# A helical minibinder against 5-hydroxyisourate hydrolase

The target was 5-hydroxyisourate hydrolase from Bdellovibrionota.

Target sequence: MISTHILDTSCGQPAANVSVHLEKRVDGDWKTLAKELTNTDGRIAFDCPYEAGAYRLLFAVEDYFKTKKVESFFLITPVVFNITDTKRKYHVPLLVNPYGYSTYRGS

Starting binder: HHHHHHISEEELEKVKRRAQRKIDKVEDLYEEKKGHLSRHERRRIRRTFREAKRQLRKANPDNRLGIMRYIYKELFKIEDFLEDQ

A model of the two together, with the target as the first chain:
Amino acid sequence: MISTHILDTSCGQPAANVSVHLEKRVDGDWKTLAKELTNTDGRIAFDCPYEAGAYRLLFAVEDYFKTKKVESFFLITPVVFNITDTKRKYHVPLLVNPYGYSTYRGS
Amino acid sequence: HHHHHHISEEELEKVKRRAQRKIDKVEDLYEEKKGHLSRHERRRIRRTFREAKRQLRKANPDNRLGIMRYIYKELFKIEDFLEDQ
């Protein structure tokens, strides 16, 4: 299972209703596997089977900050990662503010 | 006239109370989960809580944004780590 959790570090609250695309690279192109909105806790668990390969999460952060009426810099924040062990879970959180973001692989 | 970006002392205290409540919530989660952690992990997390509280005491109208971002980032990392235990 691939999952994410988004914190808005400008206010210390989870970022709800953020659109996130999960994509897999197939034959040199990106194929959309899922498109979800974060829940009230700022979380998504993508319920789709996956294989080894290159994946990316695209976080629609501009739309999120526009809804809050906050000026921001990034439009979409891509996080590209590799999956080799298909028998484990992958958690890829996002920490975001209007002018910066960071990510890491959760345990 | 140097204070375009200052918040009031009342607003500062509200921000600090909110951060303290978040620290308390994550400390409660830590106490619930600590039996599953190594000695090294417990020491690292306790040190982080102490540093967060120290930084919160230092918060003033000029530095509060950086301090709050630091605190929320560290608490989020701990919370996510603990939820996976």
């Amino acid at each position: 299972m691939i999952s994410t959790h988004i914190l808005d570090t400008s206010c210390g609250q989870p970022a709800a209703n953020v659109s996130v695309h999960l994509e897999k690279r197939v034959d040199g192109d990106w194929k959309t596997l899922a498109k979800e909105l974060t829940n009230t806790d700022g979380r998504i668990a993508f319920d789709c089977p996956y294989e080894a390969g290159a994946y990316r999460l695209l976080f629609a952060v501009e739309d999120y900050f526009k809804t809050k009426k906050v000026e921001s810099f990034f439009l979409i924040t891509p996080v590209v990662f590799n999956i080799t062990d298909t028998k484990r879970k992958y958690h890829v959180p996002l920490l975001v503010n209007p002018y910066g973001y960071s990510t890491y692989r959760g345990s | 006239h140097h204070h375009h970006h200052h918040i009031s002392e009342e607003e500062l205290e509200k921000v600090k109370r909110r951060a303290q409540r978040k620290i308390d919530k994550v400390e409660d989660l830590y106490e619930e989960k600590k039996g599953h952690l190594s000695r090294h992990e417990r020491r690292r997390i306790r040190r982080t809580f102490r540093e967060a509280k120290r930084q919160l005491r230092k918060a003033n109208p000029d530095n509060r944004l950086g301090i709050m971002r630091y605190i929320y980032k560290e608490l989020f990392k701990i919370e996510d780590f603990l939820e996976d235990q």

All structures and outcomes here were computed, with binding judged from predicted interfaces and not from experiment.

## The face of helix 3

The first candidate carried F76A and E83I, both on the binder's third helix. Phe76 had rested against target His5, Leu7, Pro93, Leu95 and Tyr104, while Glu83 only grazed target Arg43. The modelled interaction got weaker, and no reliable binding mode emerged. Alanine probably left a largely hydrophobic patch uncovered, although the other replacement may have contributed.

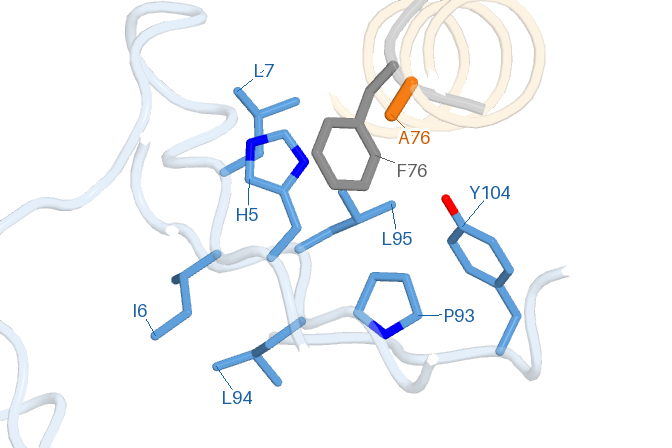
F76A near target His5, Leu7, Pro93, Leu95 and Tyr104, with the old side chain gray, the new one orange and target residues blue. These views use one predicted model apiece and draw its polar contacts as dashes; a bond that most other predictions lack is treated as absent in the text.

The next combined F76L, K77Q, D80F and F81L. Alongside Phe76, Lys77 had lain on target Tyr104, Asp80 had hydrogen-bonded to target His5 and Tyr104 and formed a salt bridge with Arg43, and Phe81 had brushed Ser107. This gave a weaker modelled interaction with no settled placement. Leucine offers less surface than a ring, and phenylalanine cannot make aspartate's polar bonds, so either could have mattered.

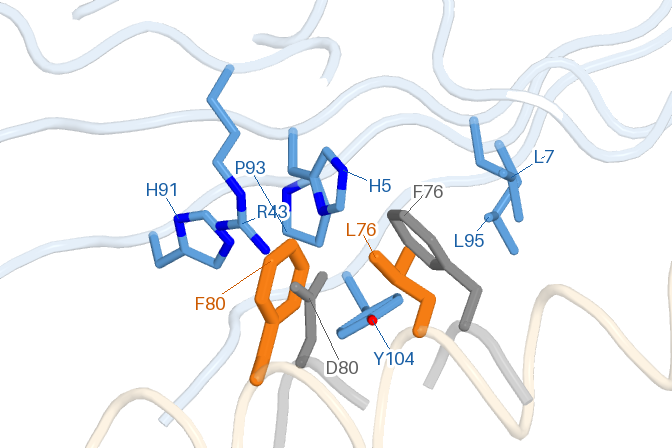
F76L and D80F beside target His5, Leu7, Arg43, Leu95 and Tyr104.

H36R, A52V, R69M and K73V touched all three helices. His36 and Ala52 had no lasting target contact, Arg69 skimmed target Thr9 and Asn97, and Lys73 leaned on Leu95. Against the starting design, the modelled interaction weakened and the binder's position became uncertain. Short, branched valine may have failed to reach Leu95, and it is also a poor helix former.

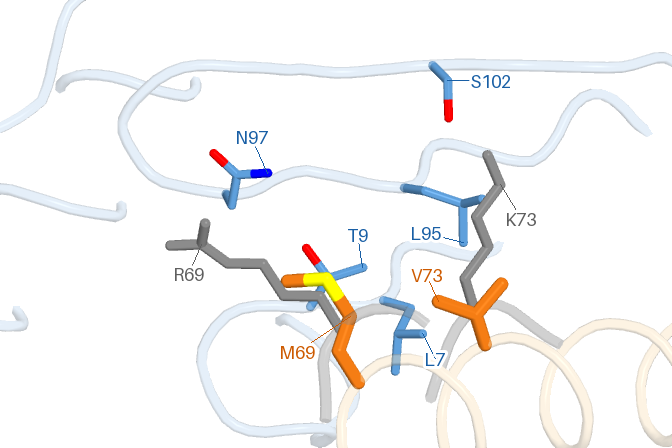
K73V and R69M near target Thr9, Leu95 and Asn97.

R18Y was paired with F76Y. Arg18, on helix 1, had lightly touched target Cys11 and Gln13, and Phe76 covered the patch around Leu7 and Leu95. A weaker modelled interaction followed, without a dependable complex. The contacts did not reveal which tyrosine was responsible.

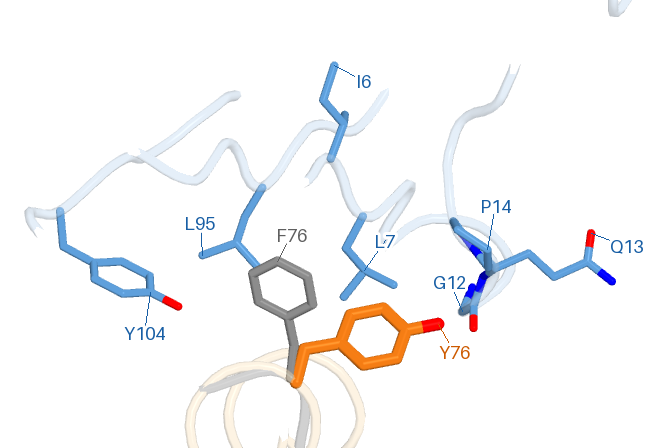
F76Y, overlaid on the earlier pose, near target Leu7, Leu95 and Tyr104.

Another candidate brought together R18T, D80H, F81N and E83Y. Of the residues replaced, only Asp80 was well engaged, through target His5, Arg43 and Tyr104. The modelled interaction came out weaker, and the binder could not be placed with confidence. Removing the carboxylate from that polar cluster was a plausible cause, though it was not tested alone.

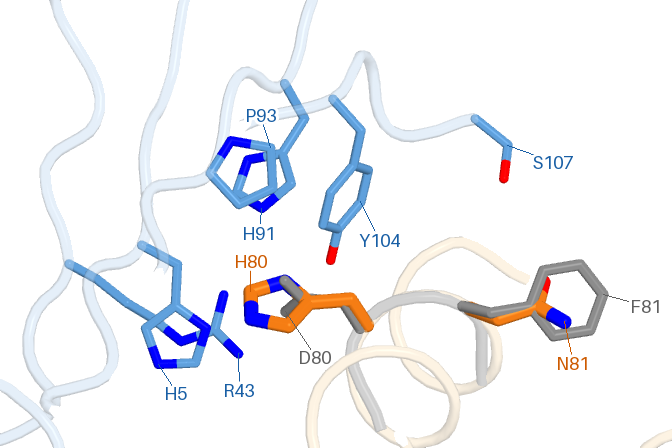
D80H and F81N, overlaid on the earlier pose, near target His5, Arg43, Tyr104 and Ser107.

## Position 72 and its neighbours

R18K and Y72E altered the side facing target Cys11. Arg18 had grazed that residue, and Tyr72 on helix 3 had lain across Cys11 and Gly12. The pair weakened the modelled interaction and left the docking unresolved. Glycine exposes backbone that a flat ring can cover, a job for which charged glutamate seemed poorly suited.

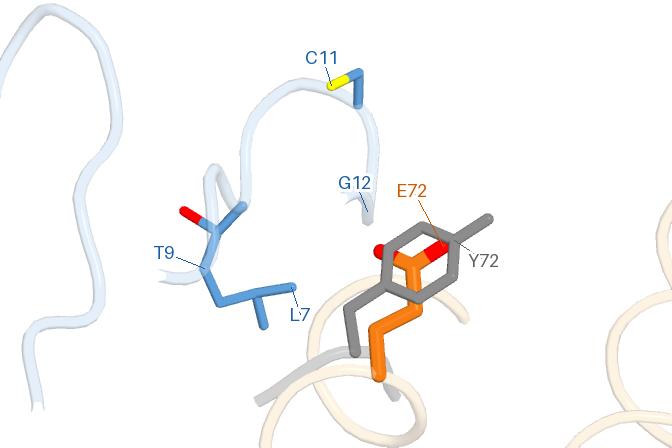
Y72E beside target Leu7, Thr9, Cys11 and Gly12.

Next came E11Q, R69Q, Y72F and D84S. Glu11 was clear of the target, Arg69 and Asp84 were at its margins, and Tyr72 covered target Cys11 and Gly12. The modelled interaction was essentially unchanged, so the starting design stayed. Gln69 settled against target Thr9 and Asn97, and Phe72 kept the tyrosine's contacts while adding Thr9. The hydroxyl at 72 appeared dispensable.

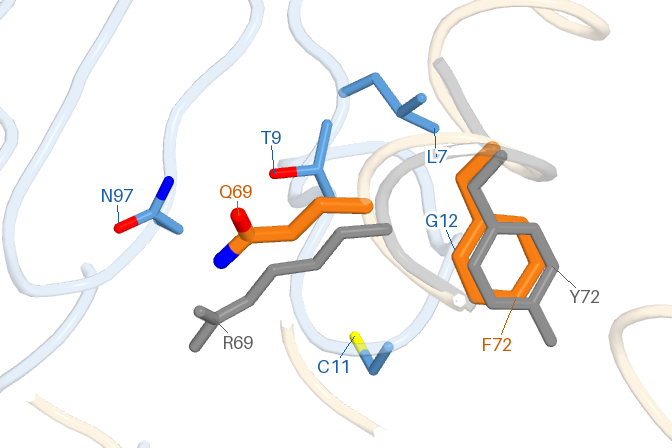
Y72F and R69Q with target Thr9, Cys11, Gly12 and Asn97.

Y72S, F76V, E83K and D84L replaced the rings over target Gly12 and Leu7, together with acidic residues that skirted Arg43 and Ser107. Here the modelled interaction was weaker, with no convincing arrangement of the chains. Shrinking both aromatic side chains probably removed much of the buried surface.

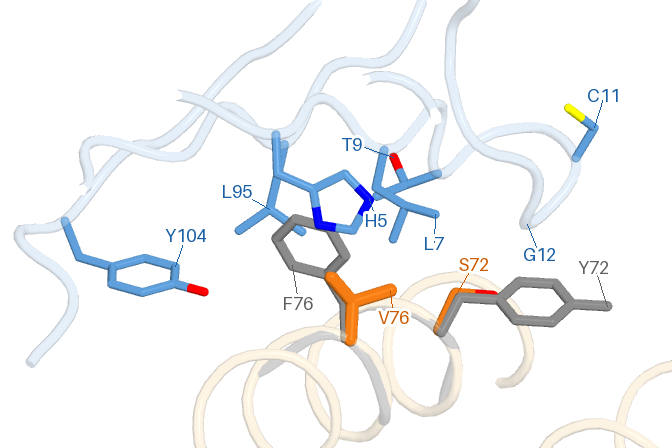
F76V and Y72S, overlaid on the earlier pose, near target Leu7, Cys11, Gly12 and Leu95.

F76Y returned, this time with D84S. Phe76 had sat among target His5, Leu7, Pro93, Leu95 and Tyr104, whereas Asp84 scarcely reached Ser107. The modelled interaction weakened, and no pose could be trusted. D84S had been tolerated in an earlier combination, which cast suspicion on the added hydroxyl at 76, at least in the starting design's setting.

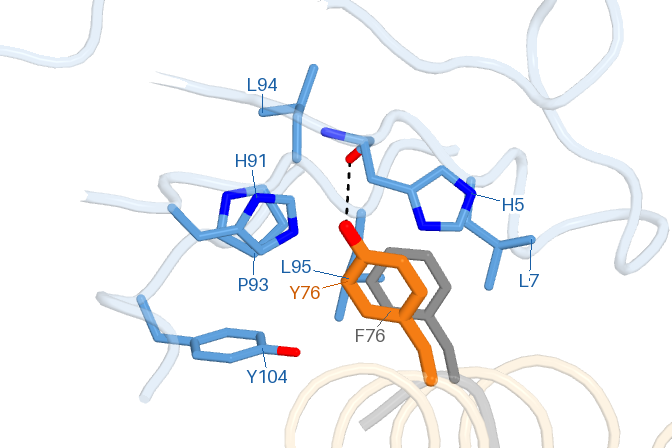
F76Y among target His5, Leu7, Pro93, Leu95 and Tyr104.

## The N-terminal loop and position 69

H5F and R69Q were then made together. The binder's His5, in its N-terminal loop, had no persistent partner, and Arg69 only skimmed target Thr9 and Asn97. The modelled interaction got much stronger, and this became the best design so far.

The binder shifted on the target. Phe5 lay against target Pro98 and Tyr99, while Gln69 hydrogen-bonded to Thr9, Asn97, Ser102 and the backbone of Leu95. Binder Arg18 gained target Gly12, and binder Leu65 gained Ser10 and Asn97. In exchange, Tyr72 left target Cys11, Phe76 left Pro93, and Asp80 lost its bond to target His5. Glutamine's amide both donates and accepts hydrogen bonds, which suits this polar site. Yet R69Q had appeared before without benefit, so the new pose may have needed both replacements.

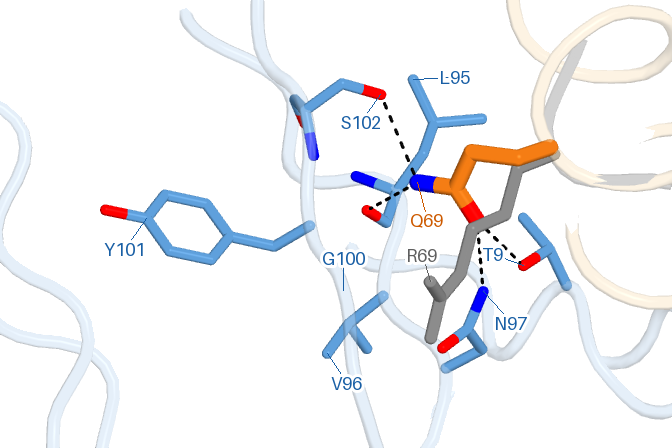
R69Q, with the old binder overlaid on the new pose, among target Thr9, Leu95, Asn97 and Ser102.

On that design, F5H and Q69F replaced the ring on target Pro98 and Tyr99 and the amide bonded around Thr9. The result was a far weaker modelled interaction. Binder His5 hydrogen-bonded to target Tyr99 but missed Pro98. Phe69 touched Thr9, Leu95, Gly100, Tyr101 and Ser102 without hydrogen bonds, and binder Leu65 lost Asn97. Poorer packing by the loop or an awkward fit of the rigid ring could each have been to blame.

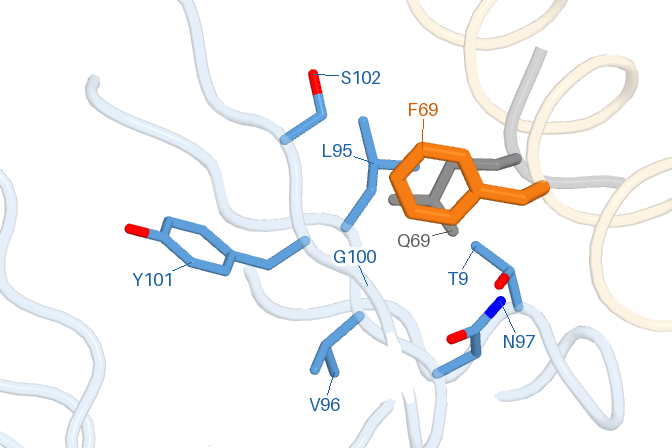
Q69F beside target Thr9, Leu95, Gly100, Tyr101 and Ser102.

F5Y and F81Q changed the ring on target Pro98 and Tyr99 and another that brushed Ser107. The strength of the modelled interaction held about level, and neither replacement was kept. Tyr5 retained Tyr99 but not Pro98, and Gln81 remained marginal. Either ring seemed to serve at position 5, so the proline contact was apparently not essential.

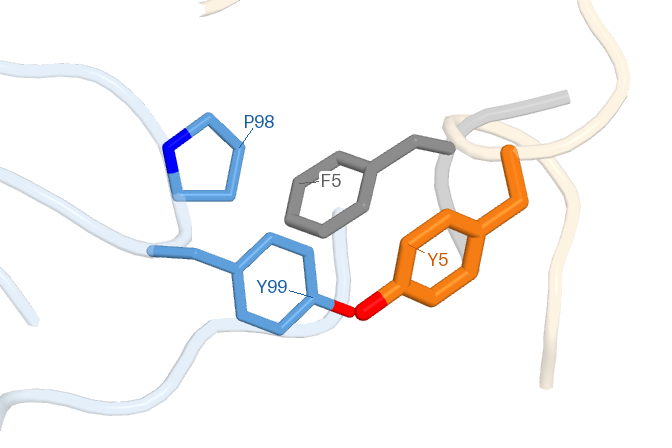
F5Y next to target Pro98 and Tyr99.

The following candidate carried Q69M and F76Y. Gln69 held its hydrogen-bond network, and Phe76 now rested on target His5, Leu7, Leu95 and Tyr104. Together the replacements strengthened the modelled interaction, and both were carried forward. Met69 lay along target Leu95, Val96, Asn97, Tyr101 and Ser102. Tyr76 kept its neighbours except Leu95, and binder Lys73 gained a hydrogen bond to Ser102. Flexible methionine may have made up in fit what it lacked in polar bonds, and the shifted pose may have accommodated a tyrosine that had fared poorly before.

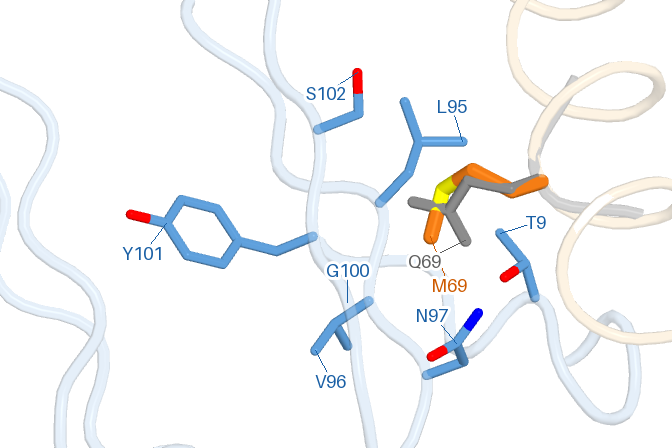
Q69M along target Leu95, Val96, Asn97, Tyr101 and Ser102.

E11Q and M69Q followed, replacing a glutamate away from the interface and the methionine lying along the target's Leu95 to Asn97 strand. The modelled interaction got weaker. Gln69 recovered its hydrogen bonds, but binder Lys73 lost both its bond to target Ser102 and its contact with Tyr104. Since position 11 still touched nothing, the likelier cause was position 69, where glutamine may have competed with Lys73 for Ser102.

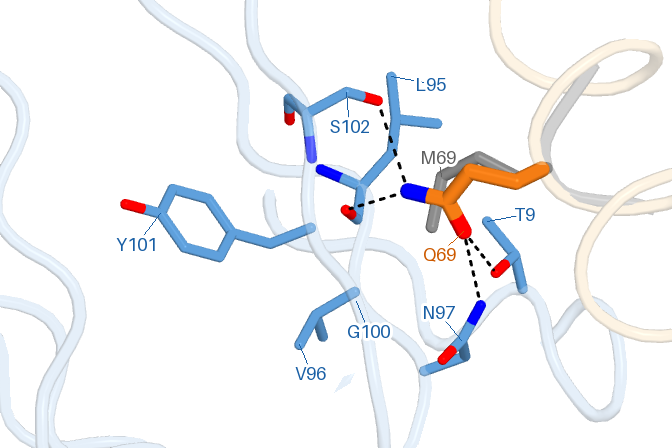
M69Q among target Thr9, Leu95, Asn97 and Ser102.

## Helix 3 between target Thr9 and Ser107

M68Y, K77G, F81V and D84A were made on the best design so far, which still had Met69. Met68 had grazed target Thr9, Lys77 had lain on Tyr104, and Phe81 and Asp84 had brushed Ser107. The modelled interaction weakened sharply. Tyr68 met Thr9, binder Val15 reached Cys11 and Tyr76 regained Leu95, but positions 77, 81 and 84 all disengaged. Lys73 and Asp80 also let go of target Tyr104, and Met69 lost Asn97. Glycine may have loosened the helix as well as removing a side chain from Tyr104.

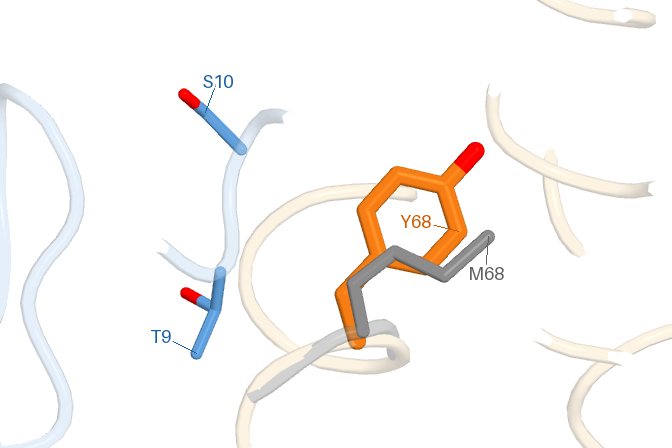
M68Y near target Thr9 and Ser10.

R18P, K73E, K77G and D80K all replaced engaged residues. Arg18 bonded to the backbone of target Cys11 and lay on Gly12 and Gln13. Lys73 touched target Leu95 and bonded to Ser102, and it surrounded Tyr104 together with Lys77 and Asp80. A much weaker modelled interaction resulted, with no credible pose. Proline and glycine both disfavor helices, and charges were reversed at 73 and 80, so no single cause could be picked out.

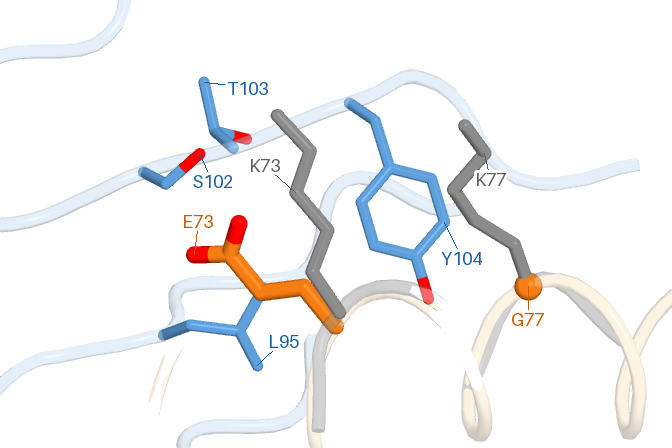
K73E and K77G, overlaid on the earlier pose, near target Leu95, Ser102 and Tyr104.

Y72R and K73R replaced the ring on target Leu7, Thr9 and Gly12 and the lysine on Leu95, Ser102 and Tyr104. The modelled interaction became far weaker, and the binder's placement was unreliable. Burying charged guanidinium groups against these uncharged surfaces was probably costly, and position 72 had again lost its ring.

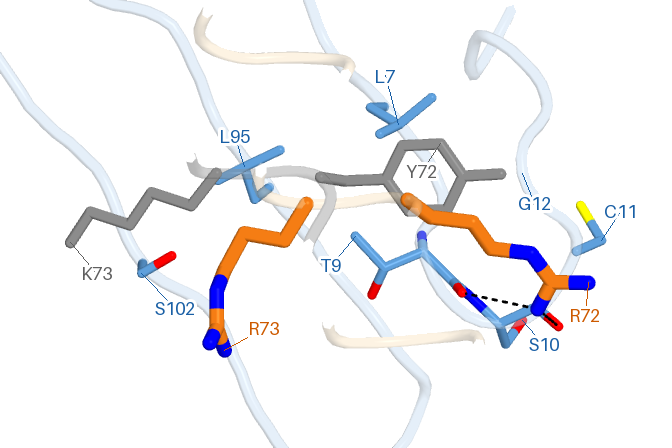
Y72R and K73R near target Leu7, Thr9, Gly12, Leu95 and Ser102.

G66D, M69Q, Y72F and K73L ran along the early part of helix 3. Gly66 had no regular target contact, Met69 followed the target's Leu95 strand, Tyr72 covered Leu7, Thr9 and Gly12, and Lys73 reached Leu95, Ser102 and Tyr104. The modelled interaction grew stronger, and all four were kept.

Gln69 rebuilt its hydrogen bonds, Phe72 preserved the ring contacts, and Leu73 covered the lysine's former partners. Asp66 stayed off the target. Binder Val15 gained target Cys11, while Asp80 added packing on Tyr104 and a backbone hydrogen bond to Ser107. Leucine may have supplied hydrophobic cover while leaving Ser102 to glutamine, although no variant isolated that effect.

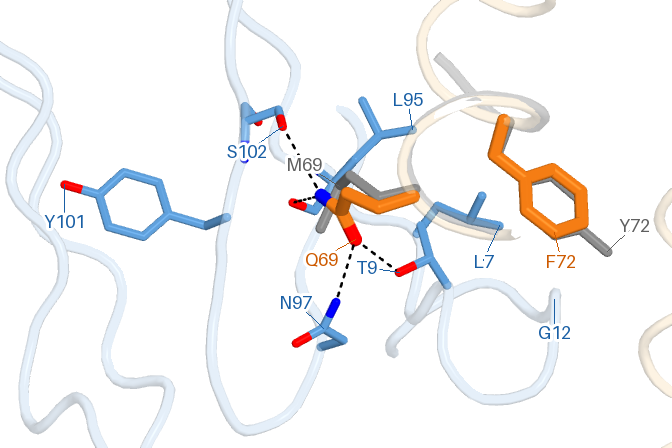
M69Q and Y72F with target Leu7, Thr9, Gly12, Leu95, Asn97 and Ser102.

## The whole interface

That candidate was the best overall, with a confidently predicted interface and a much stronger modelled interaction than the start. It carried H5F, G66D, R69Q, Y72F, K73L and F76Y.

Final binder: HHHHFHISEEELEKVKRRAQRKIDKVEDLYEEKKGHLSRHERRRIRRTFREAKRQLRKANPDNRLDIMQYIFLELYKIEDFLEDQ

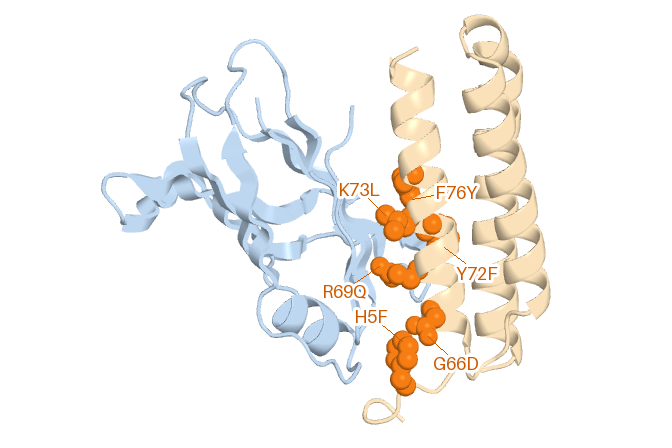
The final complex, with the target pale blue, the binder pale orange and side chains that differ from the start shown as orange spheres.

The predictions favored a binder that laid an aromatic and hydrophobic helical face across the target's strands. Position 72 suited phenylalanine or tyrosine over target Leu7, Thr9 and Gly12. Position 76 suited a ring over target His5, Leu7 and Leu95, with tyrosine succeeding only after the pose had shifted. Positions 69 and 73 seemed best chosen together: methionine with lysine, or, in the best design, glutamine with leucine, the amide bonding to target Thr9, Asn97, Ser102 and the Leu95 backbone.

Around this core, the models favored phenylalanine or tyrosine at binder position 5, near target Pro98 and Tyr99, with Phe5 finally resting on Val70 and Pro98. Binder Val15 and Arg18 held the target's Cys11 turn, and Leu65 covered Ser10, Asn97 and Tyr99. At the other end, binder Lys77 and Asp80 held target Tyr104, with Asp80 and Asp84 reaching Ser107.

The predictions disfavored candidates with small or charged residues at 72, non-aromatic residues at 76, phenylalanine at 69, glycine or proline at helical contact positions, or loss of Asp80. Because replacements always came in groups, these preferences applied more firmly to the combinations than to any single residue.